# Shaping a minibinder against a DUF3152 protein

The target is a DUF3152 domain-containing protein from Sediminivirga luteola, and the sequence used here may be just one domain of it.

Target: MIVLAPASASALPETSEAATARTAATQTPAEVETEPIEAALGHAYRQTVTYEVITRGEITADVDEFRAQAAQTLATHYGWRTLGLLFEEVDSGGDFTLALSADAQVPSFGGACTTFYSCRSGDYVVINQDRWLNATRSWEAADGSLRDYRHMVVNHEVGHWLGHGHRGCAGPGEPAPVMMQQSKGLDGCAPNPWPLPDEQFSSNLGIERFAG

The binder is a 64-residue miniprotein with three strands and a helix.

Starting design: MFGYILFEGEDGNKYLIKYEYDKDKDEIYIYFIWKLTPTFRPVDDEEMIRVAKEAKKYLLELYK

Backbone model:
């Protein structure tokens, strides 16, 4: 049986305020977020997605912090976990490779990967180190925090791996879709690192969109 | 089976909830809870835990 929300209830969230309140900076991947919230939500995953972490080029960022913060992003219940996914880091192999890359080496991943930005190329989810360390001027101008930028860029590039293409701003003050090119500008949208309700599907994994 | 509901919590607020009912285990899994203010927004952990417990009780009754 399917209980559908009213059509008028499909309005997207207006602000990223709740998203910023969910910055799990105090939480660690090792813990443990299986406690009260996991118990309250139930066993909410359907499949495991594994990933390996690599670096390419000269890396000055703290790689342990990168691994921990990316894992936190992927474990957050507002993130791609809403598709019923459990993301697990593995020592080698994996369904995708999360790469922290020096700017100059980002194009070496192929595809549409160019310097300056993060990208996805095949099973490579590539985070540009300069963006990881600094975000972009447009993100900062929209009052986005660096921590939220890191959530956004991980979710955006993993979103490509899940099968999503780019989206635009729906209107002034609306939360940007996570698949908007928010590194380049917000077009009047509020910065938003989390997939919107209508982004919660994956053609690559056969996870269907909410029918409504 | 998956579903969405517009759920009125005990606090009188309305929430959009994505859930799955596992009929084999007679269990409800909550995927997200978004609060209507006047557009839908995510909630913090404390509010999510509270509303999830209320919603699960309602949904389990609905599927009986």
């Amino acid at each position: 049986m399917i209980v559908l929300a009213p059509a008028s209830a499909s309005a997207l969230p207006e602000t990223s305020e709740a998203a910023t309140a969910r910055t799990a900076a105090t939480q660690t991947p090792a813990e443990v977020e299986t406690e009260p919230i996991e118990a309250a939500l139930g066993h909410a995953y359907r499949q495991t997605v594994t990933y390996e972490v690599i670096t390419r080029g000269e890396i000055t960022a703290d790689v342990d912090e990168f691994r921990a913060q990316a894992a936190q992003t992927l474990a957050t219940h507002y993130g791609w976990r809403t598709l019923g996914l459990l993301f697990e880091e593995v020592d080698s192999g994996g369904d995708f490779t999360l790469a922290l890359s020096a700017d100059a080496q980002v194009p070496s991943f192929g595809g549409a990967c160019t310097t300056f930005y993060s990208c996805r190329s095949g099973d490579y989810v590539v985070i540009n180190q300069d963006r990881w360390l600094n975000a972009t001027r447009s993100w900062e101008a929209a009052d986005g925090s660096l921590r939220d930028y890191r959530h956004m860029v991980v979710n955006h590039e993993v979103g490509h791996w899940l099968g999503h293409g780019h989206r635009g701003c729906a209107g002034p003050g609306e939360p940007a879709p996570v698949m908007m090119q928010q590194s380049k500008g917000l077009d009047g949208c509020a910065p938003n690192p989390w997939p919107l309700p209508d982004e919660q599907f994956s053609s690559n994994l056969g996870i269907e969109r909410f029918a409504g | 089976m998956f579903g969405y509901i517009l759920f009125e919590g005990e606090d009188g607020n309305k929430y959009l909830i994505k859930y799955e009912y596992d009929k084999d285990k007679d269990e409800i899994y909550i995927y997200f809870i978004w609060k209507l203010t006047p557009t839908f927004r995510p909630v913090d952990d404390e509010e999510m835990i509270r509303v999830a417990k209320e919603a699960k009780k309602y949904l389990l009754e609905l599927y009986k």

The site combines a largely nonpolar helical stretch, target P36 to L41, with nearby patches around target Y78 and P197. All structures and outcomes here are model predictions, so experiments might show something different. Each variant is built on the best design so far and compared with it.

## The binder's N-terminus and sheet

All told, the M1I variant is predicted to bind the target no differently. Neither methionine nor isoleucine holds a steady target contact at the tip of the chain, and although the pose shifts, the swap is left behind.

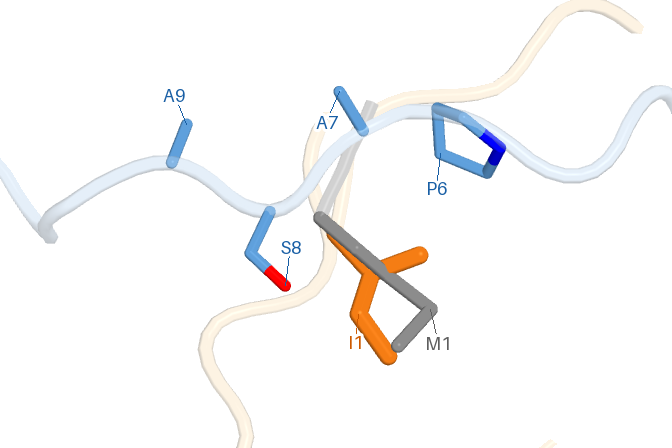
M1I near target P6 to A9, with the old binder laid onto the new pose, the old side chain gray, the new one orange and target residues blue. The close-ups each come from a single predicted structure, whose polar contacts are dashed; the text goes by what most predictions agree on, which may be fewer bonds.

Incorporating Y31T and Y63M should reduce affinity. Binder Y31, on the third strand, rests against target T82, while Y63 in the helix has no lasting contact. Threonine may be too short to replace the ring, but the variant cannot be placed reliably and neither swap is isolated. Both are dropped.

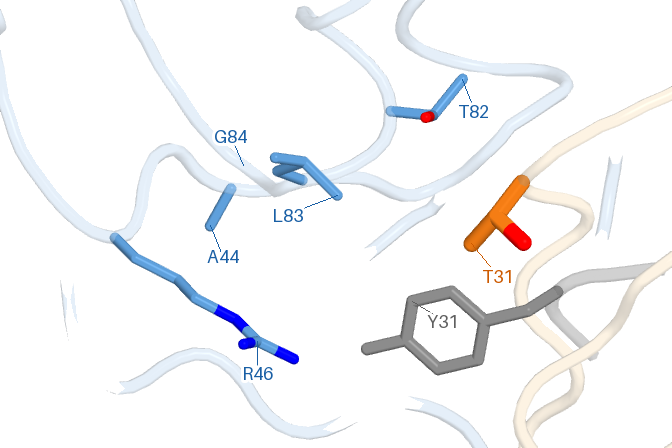
Y31T beside target A44, R46 and T82 to G84.

Looking at L16S, the predicted binding verdict is unfavorable. Binder L16 has no steady target contact here, so a lost contact cannot explain why the pose becomes uncertain. A small polar serine may support the second strand less well, and leucine stays.

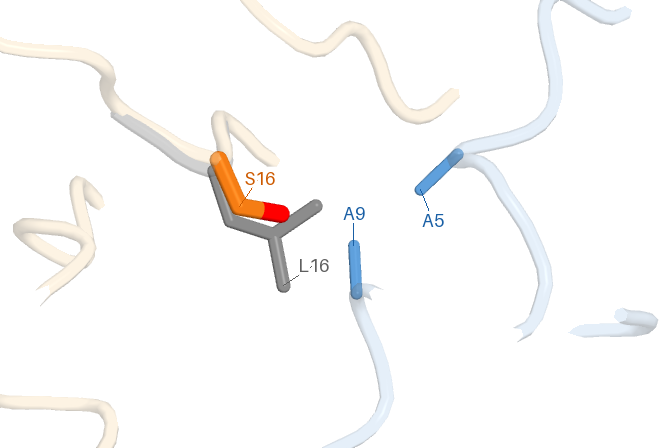
L16S near target A5 and A9, laid onto the earlier pose.

## The long loop and the strand edge

Next is D44S, a predicted improvement on the best design so far. Both side chains, in the loop before the binder's helix, only graze target Y78. The pose shifts, and shedding a negative charge may help, though the contacts offer no clear reason. S44 is carried forward.

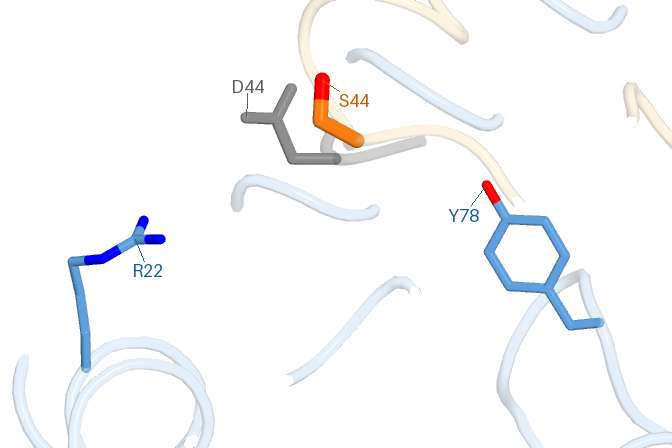
D44S with target R22 and Y78.

The I30F and K56M mutant should bind far less avidly than the best design so far. Binder I30 lies against target L41 and shares a backbone hydrogen bond with it, while K56 reaches from the helix to hydrogen-bond with the backbone of target A40 and L41. Phenylalanine may crowd this junction, and methionine cannot donate those bonds. No dependable pose emerges, and the pair is discarded.

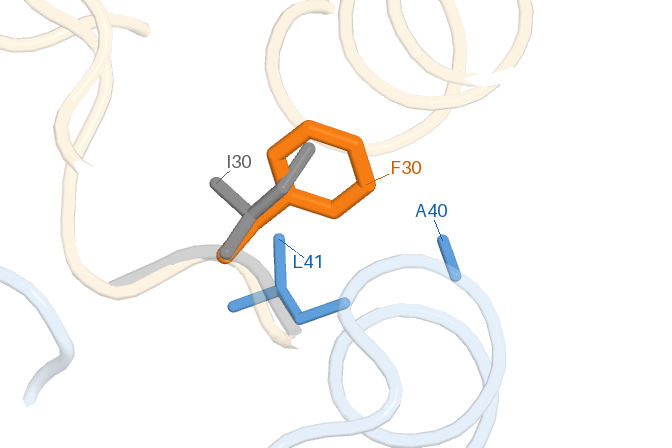
I30F beside target A40 and L41, laid onto the earlier pose.

Overall, the F40L and S44Y variant is expected to bind more weakly. In the binder's loop, F40 touches target A5 and S44 skims target Y78. One side chain shrinks as the other grows, and the uncertain pose cannot tell us which matters. Neither is kept.

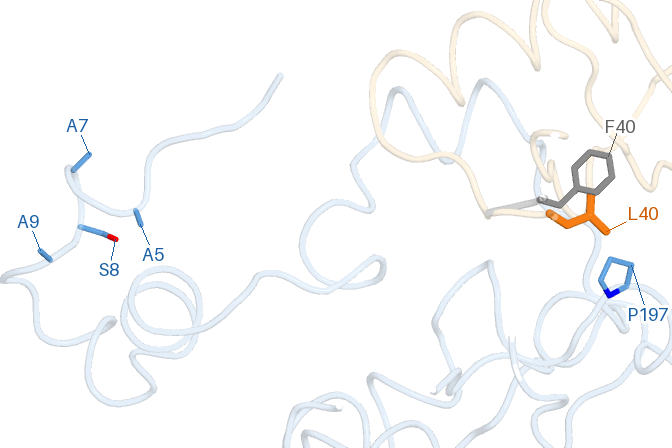
F40L among target A5, A7, S8, A9 and P197.

Introducing W34H and R41Y is predicted to lower affinity. Binder W34, on the third strand, covers target L196 and P197, while R41 has no stable partner. The pair trades away a broad ring and a charge, leaving the binding position in doubt and the cause unresolved. It is set aside.

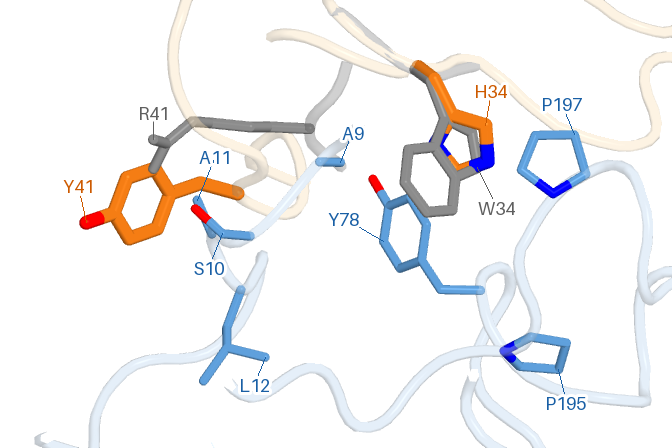
W34H and R41Y near target A9 to L12, Y78, P195 and P197, laid onto the earlier pose.

## The first strand and the helix face

For G3N, the computed verdict is favorable. Neither residue makes a steady target contact, but the pose moves so that binder L16 meets target F210 in place of binder F2. The benefit looks indirect, perhaps because replacing flexible glycine steadies the first strand. N3 is retained.

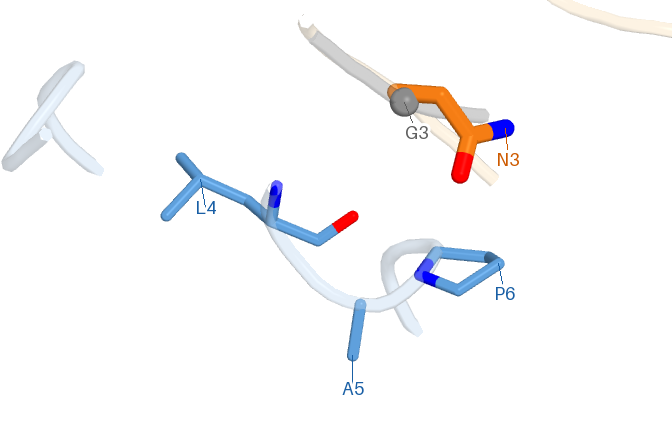
G3N near target L4, A5 and P6, with the old binder laid onto the new pose.

I30W with D45I is a large predicted regression from the best design so far. Tryptophan adds bulk where binder I30 meets target L41. Binder D45, in the helix, touches target I37 and hydrogen-bonds to target Y78, which an isoleucine side chain cannot do. Either change could explain the unreliable pose, and both are dropped.

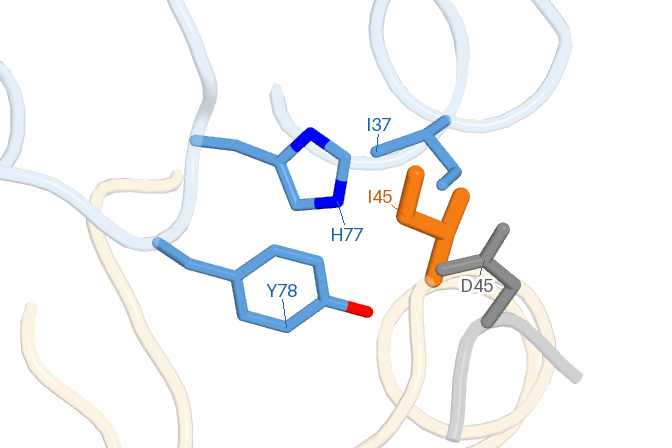
D45I beside target I37, H77 and Y78, laid onto the earlier pose.

The I30W and I49Y mutant should bind much less avidly. Binder I49 nestles against target P36, I37 and A40, so both swaps put large rings where compact side chains meet the target's helix. The pose is again unresolved, and both isoleucines stay. Every aromatic at binder position 30 has fared badly, suggesting limited room, though always alongside another swap.

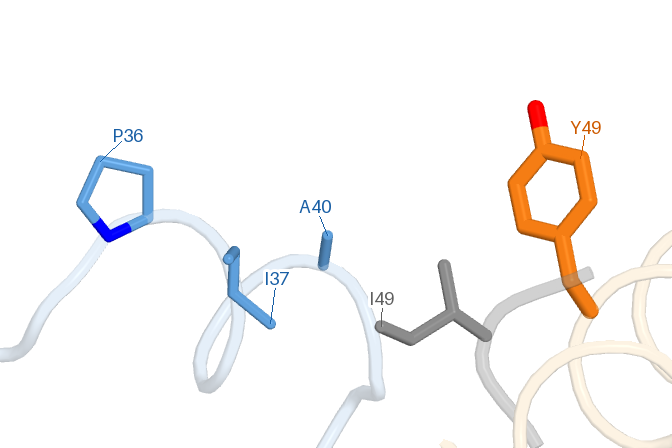
I49Y facing target P36, I37 and A40.

## The loop beside target P197

On balance, the F40L and R41L variant is modelled to bind no differently. Binder position 40 moves from target I2 to P197, and position 41 loses its faint contact with target G173 to P175. The shifted pose also brings binder F32 to target Y78 and gives D45 a hydrogen bond to target H77. The gains and losses may cancel, and the pair is not adopted.

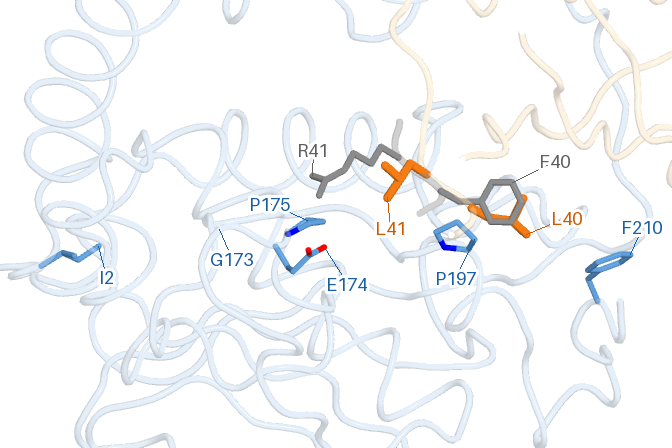
F40L and R41L with target I2, G173 to P175, P197 and F210.

Incorporating F40Y and P42L should boost affinity. Binder Y40 lies against target P197 rather than I2, L42 reaches target Y78 and W194 where proline had no steady contact, and binder T39 gains a hydrogen bond to target E174. Leucine's longer nonpolar side chain plausibly suits those aromatic neighbors, but the credit belongs to the pair. Both go forward.

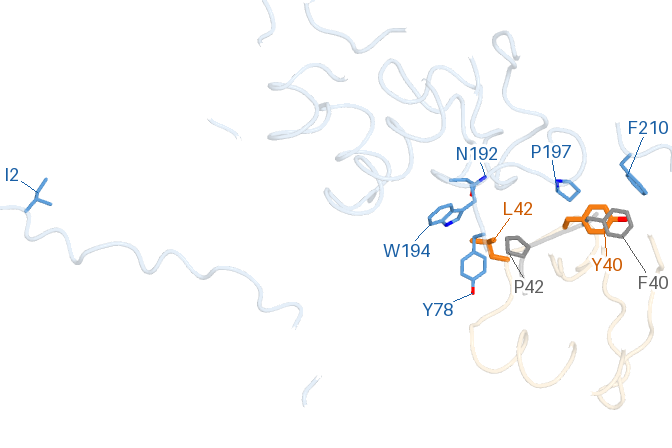
P42L and F40Y among target I2, Y78, N192, W194, P197 and F210.

With F2L and Y40L, the predicted verdict is strongly unfavorable. Binder L2 keeps F2's contact with target R46 but loses L83, while L40 still touches target P197. The pose shifts, rearranging the contacts of binder F32 and W34 and breaking M1's backbone hydrogen bond to target R46. Leucine at position 40 was tolerated alongside R41L, so the loss of F2 is a suspect, though an unproven one. Both rings stay.

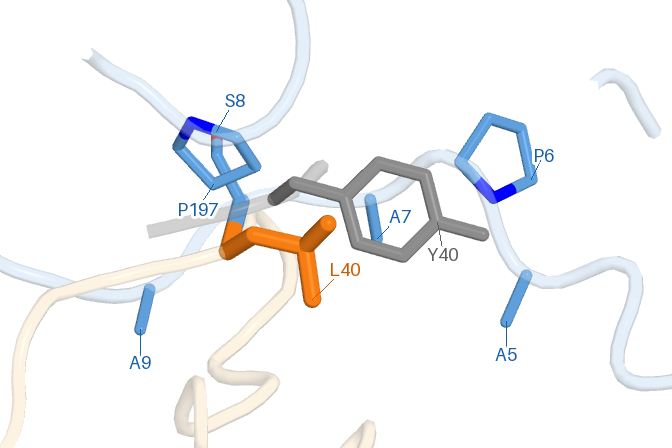
Y40L near target A5 to A9 and P197.

## The third strand and its neighbors

Y29R comes out as a predicted step down from the best design so far. Binder Y29 lies over target G42 and A44, whereas arginine only brushes them and L41. The salt bridge that binder R41 now makes with target E174 also disappears. A flat ring probably covers these small residues better than a flexible charged chain, so tyrosine remains.

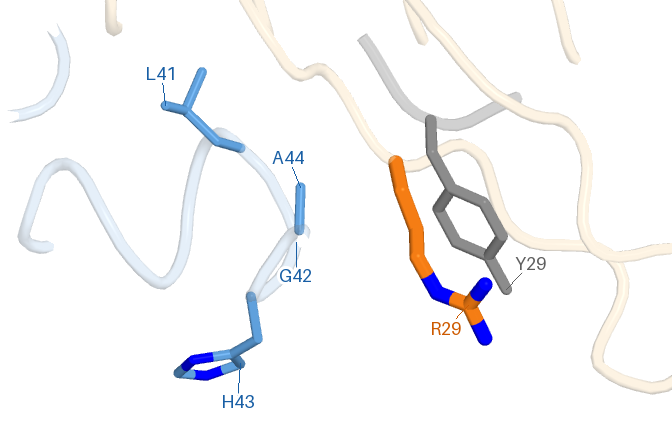
Y29R beside target L41 to A44.

The R41N and A52D mutant is expected to bind far less avidly. Asparagine cannot keep binder R41's salt bridge to target E174, and aspartate puts a charge where binder A52 sits against target A40. Burying that charge could be costly, but with no trustworthy pose the effects cannot be separated. Neither swap is kept.

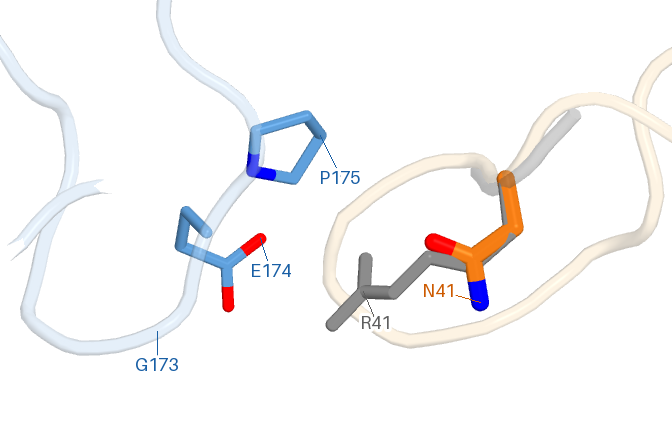
R41N near target G173 to P175, laid onto the earlier pose.

All told, the W34H and T37V variant is predicted to bind much more strongly. Binder H34 gives up target L196, keeps P197 and adds a hydrogen bond to Q200, while position 37 remains without a steady contact. Binder E20, L42 and D45 gain nonpolar contacts with target A44, P197 and Y78 respectively, although others lapse, including the T39 bond to target E174. Histidine may suit this partly polar patch, but it fared worse with R41Y in an earlier design, so context appears to matter. Both swaps are carried forward.

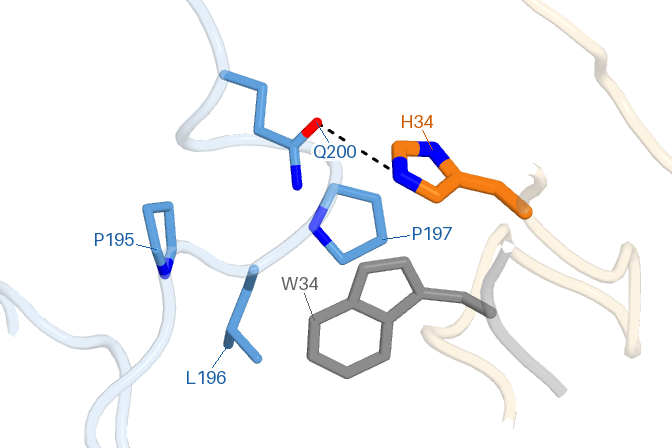
W34H with target P195 to P197 and Q200.

Adding H34F and L42P should sharply reduce affinity. Binder F34 touches target L196 and P197 but cannot hydrogen-bond to Q200, and P42 leaves target P197 to graze N192 and W194. The pose shifts, and new contacts elsewhere come with lost ones at target A44, R46 and G84. This fits a preference for histidine and leucine without isolating either, and both stay.

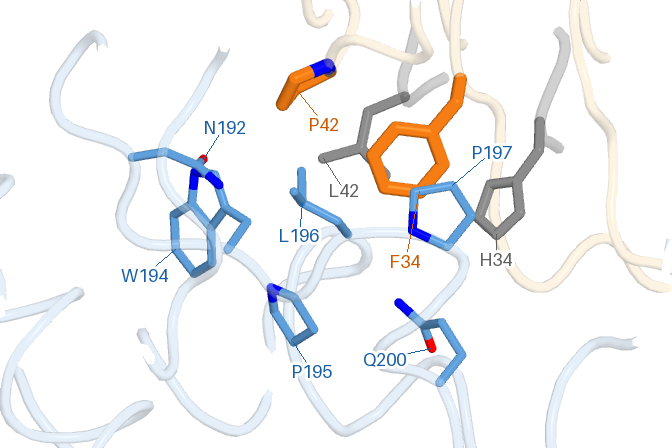
H34F and L42P among target N192, W194 to P197 and Q200.

## The edges near target F210 and Y78

For Y4D with S44D, the computed verdict is unfavorable. Binder Y4 rests against target F210, which aspartate scarcely reaches, while position 44 still only skims target Y78. Binder K18 also loses its hydrogen bond to the target T82 backbone, and E20 leaves target A44. The lost ring may matter, but the pair also reverses the helpful D44S swap. It is dropped.

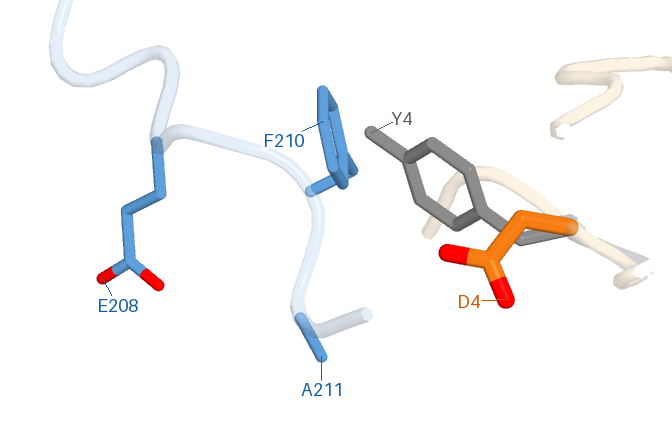
Y4D beside target E208, F210 and A211.

## What this target wants

The best design overall carries G3N, W34H, T37V, F40Y, P42L and D44S. It is predicted to bind far better than the start, with a confidently modelled interface.

Final design: MFNYILFEGEDGNKYLIKYEYDKDKDEIYIYFIHKLVPTYRLVSDEEMIRVAKEAKKYLLELYK

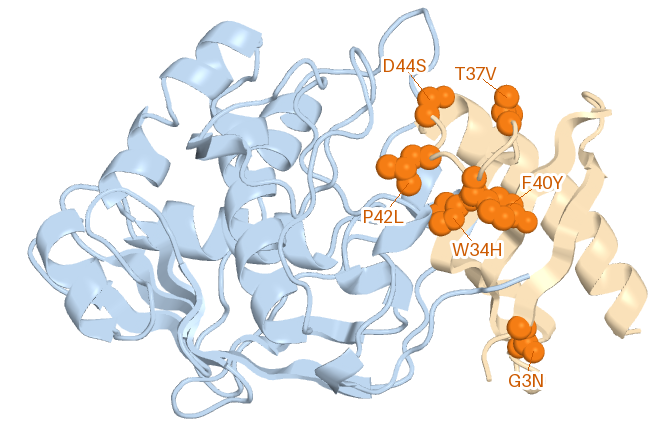
The final complex, with the target pale blue, the binder pale orange and side chains that differ from the start as orange spheres.

Against the target's P36 to L41 helix, the predictions favor nonpolar, nonaromatic side chains at binder I30, M48, I49 and A52. Hydrogen bonds frame that patch, from the backbone of binder I30 to target L41, from K56 to the target A40 backbone, and from V43 and D45 to target Y78.

They also favor aromatic rings at binder positions 2, 4, 29 and 31, covering target R46, F210, G42 and T82 respectively, with binder L16 joining in at F210. Around target P197, the preferred set is binder Y40, L42 and H34, whose polar ring also bonds to target Q200. Binder R41 pairs with target E174, and N3 and S44 appear to help with little direct contact.

The predictions argue against large rings at binder positions 30 and 49, new charges at 4, 29, 44 and 52, and the removal of hydrogen-bonding groups at 34, 45 and 56. Most of these warnings come from paired swaps, so they are firmer for the combinations than for any single position.